The surface that the binder covers on this DUF3081 domain-containing protein takes in one face of a helix, short stretches of strand and the loops beside them. It mixes aromatic and aliphatic side chains with charged ones.

The target sequence is: MKNEIDQRLVLDAYEKIHRHGEAKQGRHELDGIQAYTDHDGYTVFLEGHNVKMTLEFHNKYRLDYDSEREFDTFIRKLKQISKDYETPGLERK

The starting antibody Fv is: VH: QVQLKQSGPGLVQPSQSLSITCTVSGFSETSPGIHWVRQSPGKGLEWLGLIISGGKSYYSPAFISRLSISEDNSKSQVFFKMNSLQADDTAIYFCARNNLVLLSIFLDYWGQGTSVTVSS VL: DIVMTQSQKFMSTTVGDRVSITCKASQNILNYLAWYQQKPGQSPKLLIYSASNRATGVPDRFTGSGSGTDFTLTISNMQSEDLADYFCQQGGWNAPMTFGGGTKLEIK

Folding the sequences together gives this model.
């Protein structure tokens, strides 16, 4: 259905933000999106543009947002980050 | 040095339960995440489940109905129990220490294995 | 489930040779790939994590490469103690994690 987000996009964006973003107080920030985890690393958070995305290990993602415009902006930004930044581990051959 | 030592019976009758204890030593944390994996000639390596700090357990969908993983942090032990064993559950059962770099999960230390035969 | 395929079940080699073992994922797993070595009667031992990082104590002759769906474990200057089974494992976020069927290295 149209409401499902490809979790591969979420994971890819998280890694690129972590790799290429500015580290600050347990979070990494890139292009207006913050990425961080809980202390065990089994819950991932992506946050920005008034949207918070929570992805739990072996589970479905959860989204907290107020409007479809903010949601669409957030998803476009994740797609742009995935497109614009190199996959971790490929920078150095 | 991190060591994982497994104990438990090697021979199980059909429809009975399998219980294995994994004892972790040489690690400064009291409850490292522990995976369970089995290996059989016909199916190779199969992931069964995971328990992480705080006692949360995660299970492979193929096993969730008959598998339970629990812990006793005071003894650095993780317990594996699988019910209703059949002949095709014959395998070597391993516990292995969880490690996570970014979102990549891998098993950096393995127990010696428990060889389990389900007699027909 | 993500299927991990090691198309070479057996490979013959000679001490001193360069050996490459391949692993293909049925879908993109980024760099969430580990390699294990297993000798008869022993537990698997971690060689490579996150596709290309050597675990502590693993000799430099073991090199992991690839991302996405295509991964390679390369052993340069093959030694007799490297004769073993080798397994890849996808360690992505979605359970269950899955393993390749293995590649057994044998002496020519």
């Amino acid at each position: 259905m149209k409401n499902e987000i490809d979790q591969r996009l979420v994971l890819d964006a998280y890694e690129k933000i972590h790799r290429h973003g500015e580290a600050k107080q347990g979070r990494h920030e890139l292009d207006g999106i913050q990425a961080y985890t809980d202390h065990d690393g089994y819950t991932v958070f992506l946050e920005g543009h008034n949207v918070k995305m929570t992805l739990e290990f072996h589970n479905k993602y959860r989204l907290d947002y107020d409007s479809e415009r903010e949601f669409d902006t957030f998803i476009r930004k994740l797609k742009q980050i995935s497109k614009d930044y190199e996959t971790p581990g490929l920078e150095r051959k | 040095q991190v060591q994982l030592k497994q104990s438990g019976p090697g021979l199980v009758q059909p429809s009975q339960s399998l219980s294995i204890t994994c004892t972790v030593s040489g690690f400064s944390e009291t409850s490292p995440g522990i995976h369970w994996v089995r290996q059989s000639p016909g199916k190779g390596l199969e992931w069964l489940g995971l328990i992480i700090s705080g006692g949360k357990s995660y299970y492979s969908p193929a096993f969730i109905s008959r598998l339970s993983i629990s812990e006793d942090n005071s003894k650095s032990q993780v317990f594996f129990k699988m019910n209703s064993l059949q002949a095709d559950d014959t395998a070597i059962y391993f516990c292995a220490r969880n490690n996570l770099v970014l979102l990549s999960i891998f098993l950096d230390y393995w127990g010696q294995g428990t060889s389990v035969t389900v007699s027909s | 489930d993500i299927v991990m395929t090691q198309s070479q079940k057996f490979m013959s080699t000679t001490v001193g040779d360069r050996v490459s073992i391949t692993c293909k994922a049925s879908q993109n797993i980024l760099n969430y790939l580990a390699w294990y070595q297993q000798k008869p009667g022993q537990s698997p031992k971690l060689l490579i994590y996150s596709a290309s990082n050597r675990a502590t104590g693993v000799p430099d002759r073991f090199t992991g490469s690839g991302s996405g769906t295509d991964f390679t474990l390369t052993i340069s200057n093959m030694q007799s103690e490297d004769l073993a089974d080798y397994f890849c494992q996808q360690g992505g976020w979605n359970a269950p994690m899955t393993f390749g069927g293995g590649t057994k290295l044998e002496i020519k």

All structures and outcomes described here are computed predictions, not measurements. Binder residues carry H: for the heavy chain or L: for the light chain, and target residues have no prefix. Numbering runs sequentially along each chain, not by an antibody scheme.

At the start, H:L50, H:I105 and L:W93 gather around the target's Y42 and F57. Along the helix, H:L103 and L:L30 meet L11, while L:Y32 hydrogen-bonds to E15. This design is the current lead, on which each mutant is built and against which it is judged until one replaces it.

The first mutant is H:Y58I, and predicted affinity decreases. The tyrosine, in CDR-H2, rests against F57, and a branched isoleucine may be a poor substitute for its flat ring. The mutant has no reliable structure in which to check this.

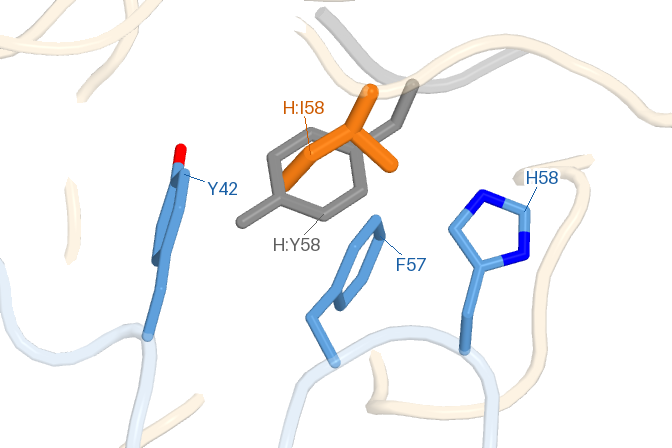
H:Y58I near Y42, F57 and H58, with the old side chain gray, the new one orange and target residues blue. Dashes in these pictures mark polar contacts in a single prediction; the text follows the consensus of the predictions, so the two can differ.

With H:I52K, also in CDR-H2, the modelled interaction stays about the same. Lysine keeps the contact that isoleucine makes with Y42 and adds a salt bridge to D40. The cost of drawing both charges out of water may cancel that gain. The change is not kept.

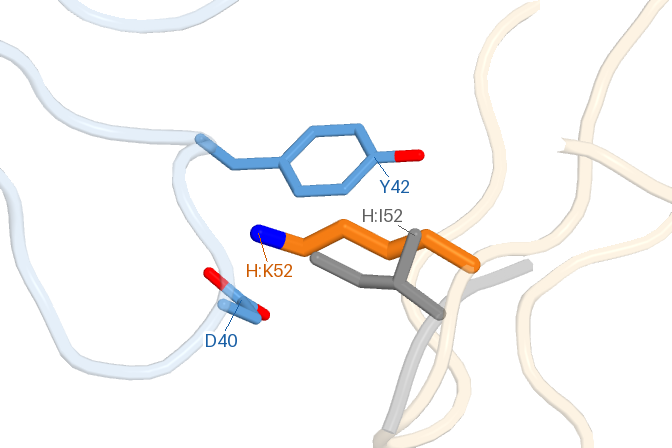
H:I52K beside D40 and Y42.

H:I105M is computed to be unfavorable. This CDR-H3 isoleucine lies against Y42 and F57. Methionine is also hydrophobic but more flexible, so it may cost more to hold in place, although the mutant's pose is uncertain.

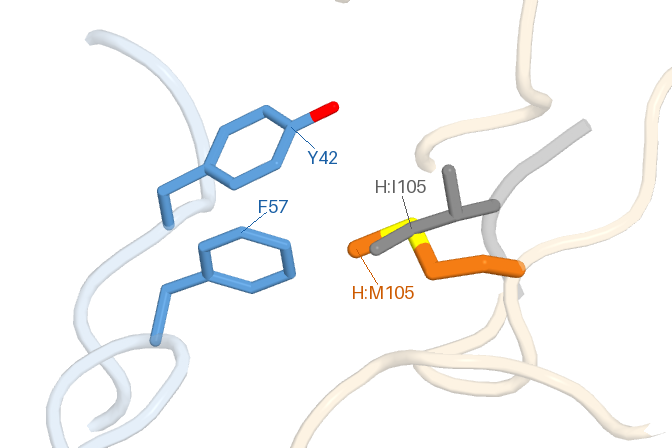
H:I105M with Y42 and F57.

For H:L100K, predicted affinity increases. The CDR-H3 leucine only grazes G41 and Y42, whereas lysine settles against both and hydrogen-bonds to the G41 backbone. A long side chain with a polar tip seems to suit a ring beside an accessible carbonyl. L:N94 also gains contact with N59, and this mutant becomes the current lead.

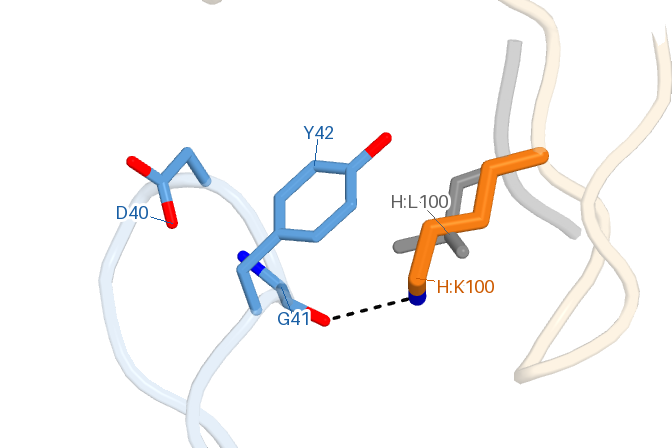
H:L100K near D40, G41 and Y42.

The modelled interaction gets much weaker with H:I52L/H:L103S/L:G92Y. In the lead, H:L103 covers L11, Y14, E15 and V44, H:I52 meets Y42, and L:G92 skims F57 and H58. Serine would give up hydrophobic surface, and tyrosine might crowd CDR-L3, but there is no dependable pose and no way to apportion the loss.

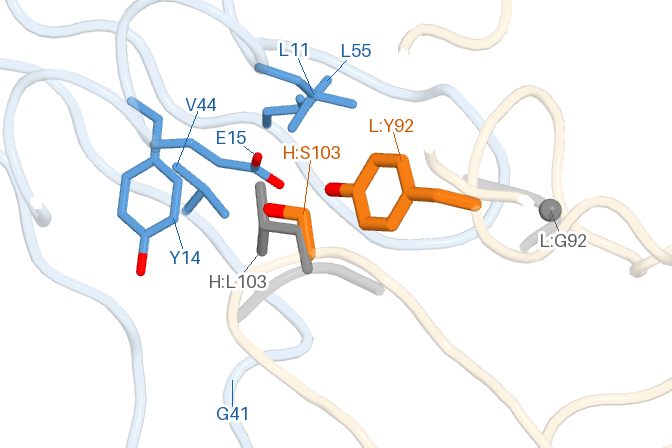
H:L103S and L:G92Y with L11, Y14, E15 and V44.

L:L30P decreases predicted affinity. The CDR-L1 leucine sits on L11 and D12 of the helix. Proline is shorter and restricts the backbone, either of which could matter, though the mutant cannot be placed with confidence.

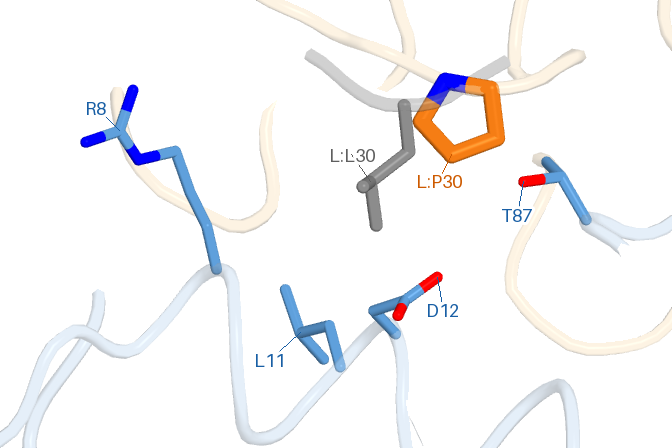
L:L30P near R8, L11, D12 and T87.

In CDR-L3, L:W93L/L:N94D/L:M97L is computed to be unfavorable. L:L93 retains Y42, F57 and the backbone bond to H58, but lacks the tryptophan's reach to L11, V44, L55 and E56. L:D94 touches L11 instead of Q7 and N59, and neither residue at L:97 holds a lasting contact. The smaller footprint at L:93 is a plausible cause, though it is not tested alone.

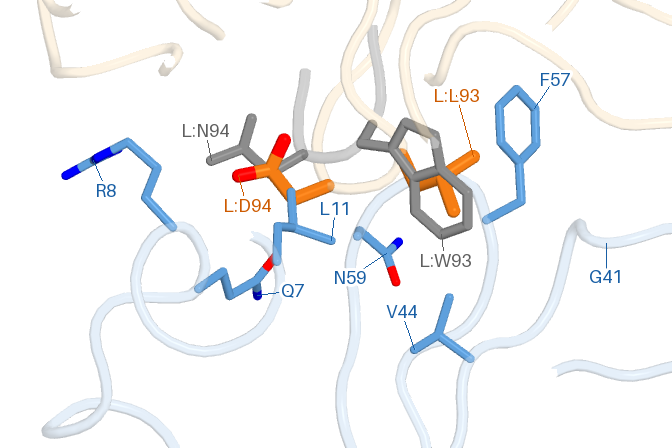
L:W93L and L:N94D with Q7, L11, V44, F57 and N59.

With L:L30Y, the modelled interaction gets weaker. Where leucine nestles against L11 and D12, tyrosine merely brushes R8, D12 and T87. Other contacts go too, including H:L103 with V44 and L:Y32 with L11. Together with the proline result, this suggests that the site prefers leucine's size and shape.

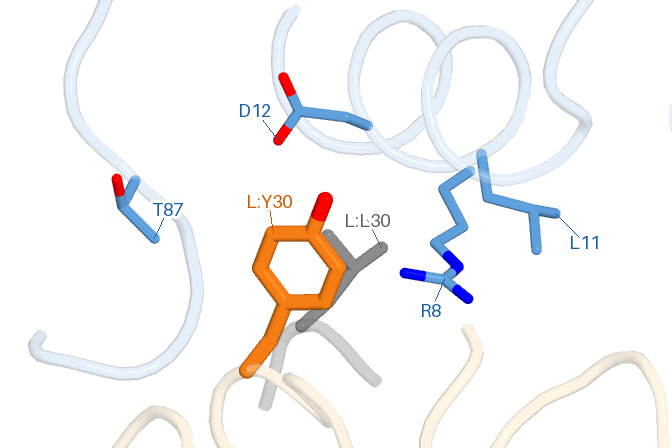
L:L30Y beside R8, L11, D12 and T87.

Predicted affinity decreases for H:I52W/H:S104I. In the lead, H:I52 leans on Y42, and H:S104 in CDR-H3 hardly reaches E15. Both replacements add bulk that may not fit, but the mutant's structure is too uncertain to show a clash.

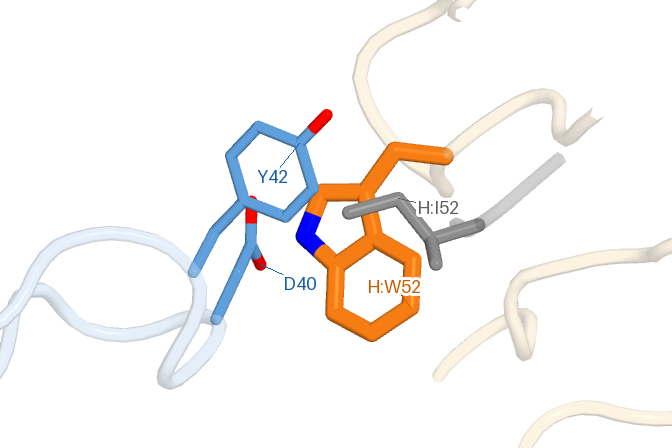
H:I52W near D40 and Y42.

H:N98S/L:G92S/L:N94T weakens the modelled interaction. H:S98 preserves the CDR-H3 hydrogen bond to Y42, and L:S92 finds no steady partner. L:T94 stays against Q7 but loses the packing and backbone hydrogen bond with N59. That loss may outweigh the contacts L:W93 gains with G41 and T43, though the changes cannot be separated.

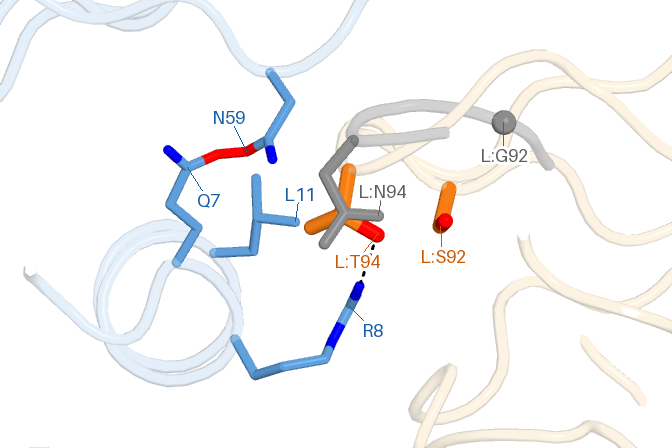
L:N94T and L:G92S with Q7, R8, L11 and N59.

For L:W93F/L:N94D, predicted affinity increases greatly. Phenylalanine keeps Y42, V44, L55, E56, F57 and the backbone bond to H58, while giving up L11 and N59. Aspartate also leaves N59, but lies against L11, hydrogen-bonds to Q7 and forms a salt bridge with R8. The earlier mutant pairing L:D94 with L:L93 and L:L97 lacks these polar bonds, so the aspartate may need a suitable neighbour, such as a compact aromatic ring. Both changes enter the current lead.

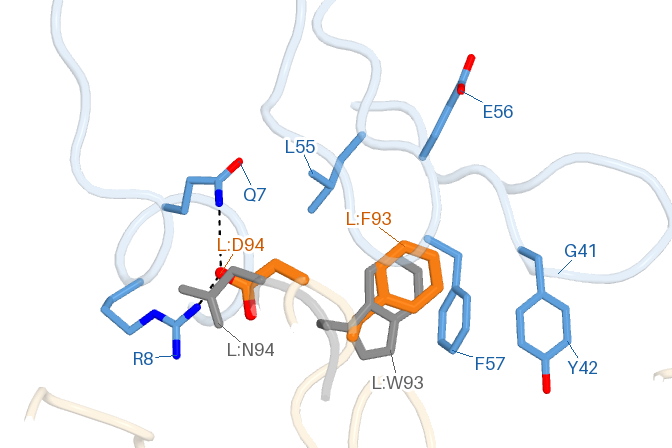
L:W93F/L:N94D among Q7, R8, Y42, L55 and F57.

H:L103Y/L:Y32F/L:F93T is computed to be highly unfavorable. It enlarges the leucine on L11, Y14 and E15, deletes the L:Y32 hydroxyl available to E15, and removes the ring that spans Y42 to F57. Any of these could hurt, and no trustworthy pose emerges to distinguish them.

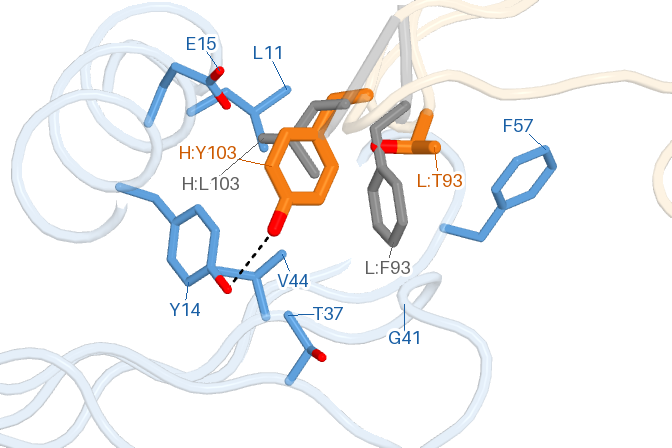
L:F93T and H:L103Y with L11, Y14, E15, V44 and F57.

The modelled interaction gets weaker with L:L30Y/L:P96L. The binder shifts: L:Y30 meets L90, E91 and R92 in place of L11 and D12, and L:L96 in CDR-L3 touches F57 where proline touches H58. New heavy-chain contacts form with H39, D40 and Y42, but apparently do not repay losses such as the bond from H:N98 to Y42.

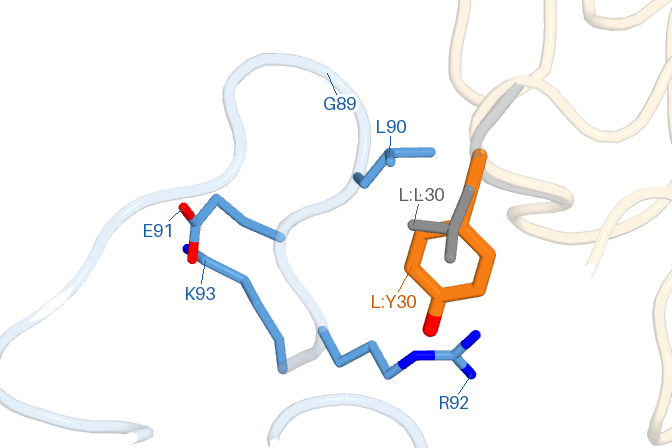
L:L30Y near L90, E91 and R92, with the old binder laid onto the new pose.

H:L103M/H:S104P sharply decreases predicted affinity. Methionine retains only L11, losing Y14 and E15, including the backbone hydrogen bond, and proline loses the serine's faint touch on E15. The binder again moves, parting H:K100 from G41 and Y42, and H:L102 from H18. The pair may reshape CDR-H3 so that it no longer spans helix and loop.

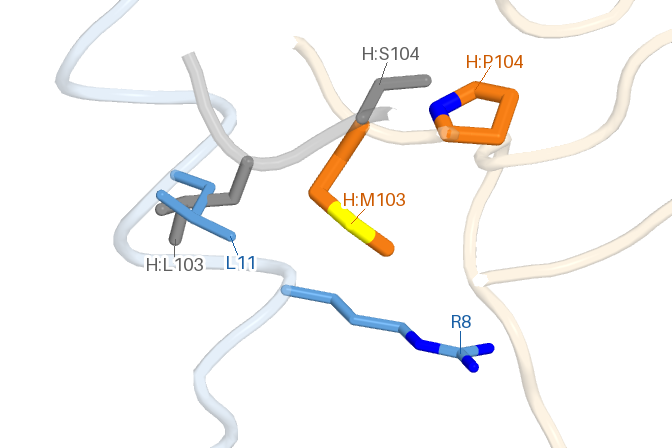
H:L103M/H:S104P near R8 and L11, with the old binder superimposed on the new pose.

H:G54E/H:Y58F/L:A95S is computed to be favorable. In CDR-H2, glutamate hydrogen-bonds to H39 where glycine has no regular partner, and phenylalanine keeps F57 while adding Y42. Unlike the earlier isoleucine, it preserves a ring at H:58. L:S95 makes the same backbone bond to H58 as alanine. The new heavy-chain contacts could explain the gain, but no change is isolated, and all three join the current lead.

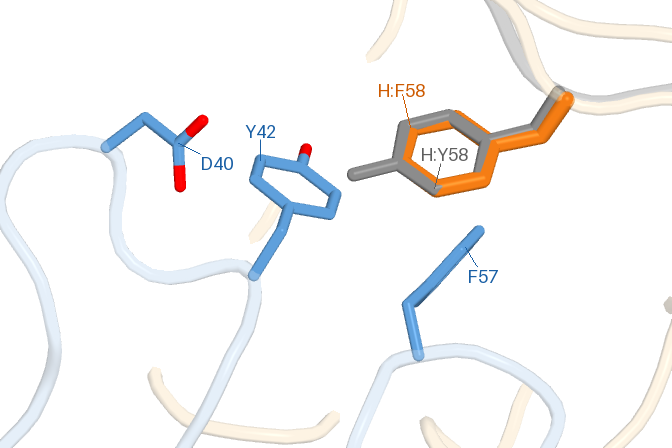
H:Y58F beside D40, Y42 and F57.

The best design overall is therefore H:G54E/H:Y58F/H:L100K/L:W93F/L:N94D/L:A95S. Its modelled interaction is much stronger than that of the starting Fv, and its interface is predicted with confidence.

Its sequence is: VH: QVQLKQSGPGLVQPSQSLSITCTVSGFSETSPGIHWVRQSPGKGLEWLGLIISEGKSFYSPAFISRLSISEDNSKSQVFFKMNSLQADDTAIYFCARNNKVLLSIFLDYWGQGTSVTVSS VL: DIVMTQSQKFMSTTVGDRVSITCKASQNILNYLAWYQQKPGQSPKLLIYSASNRATGVPDRFTGSGSGTDFTLTISNMQSEDLADYFCQQGGFDSPMTFGGGTKLEIK

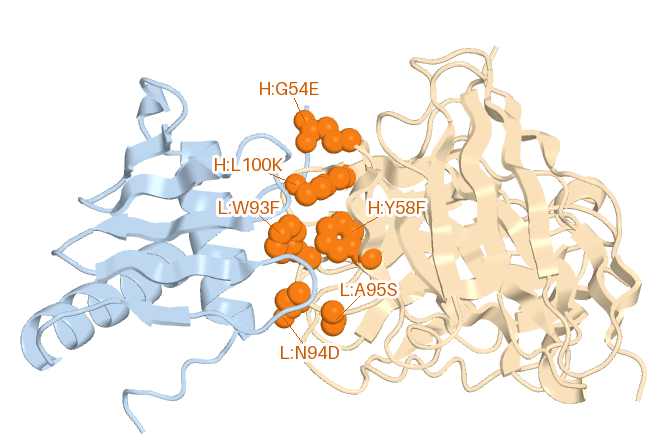
The final complex, with the target pale blue, the binder pale orange and side chains that differ from the start as orange spheres.

For this target, the predictions favor a hydrophobic centre around Y42 and F57, with aromatic rings at L:93 and H:58 and isoleucine at H:105. Along the helix, they favor keeping leucines at H:103 and L:30 against L11, and tyrosine at L:32 for E15. Polar partners complete the site: lysine at H:100 for the G41 backbone, aspartate at L:94 for Q7 and R8, and glutamate at H:54 for H39. The preferences at H:54, H:103, L:32, L:93 and L:94 rest on combined changes only.

The same predictions argue against replacing the central rings with non-aromatic side chains, putting proline or tyrosine at L:30, or remodelling CDR-H3 at H:103 and H:104. An added salt bridge, as from H:52 to D40, need not increase predicted affinity. The favored designs add polar contacts while keeping the packing on both the helix and the target's aromatic pair.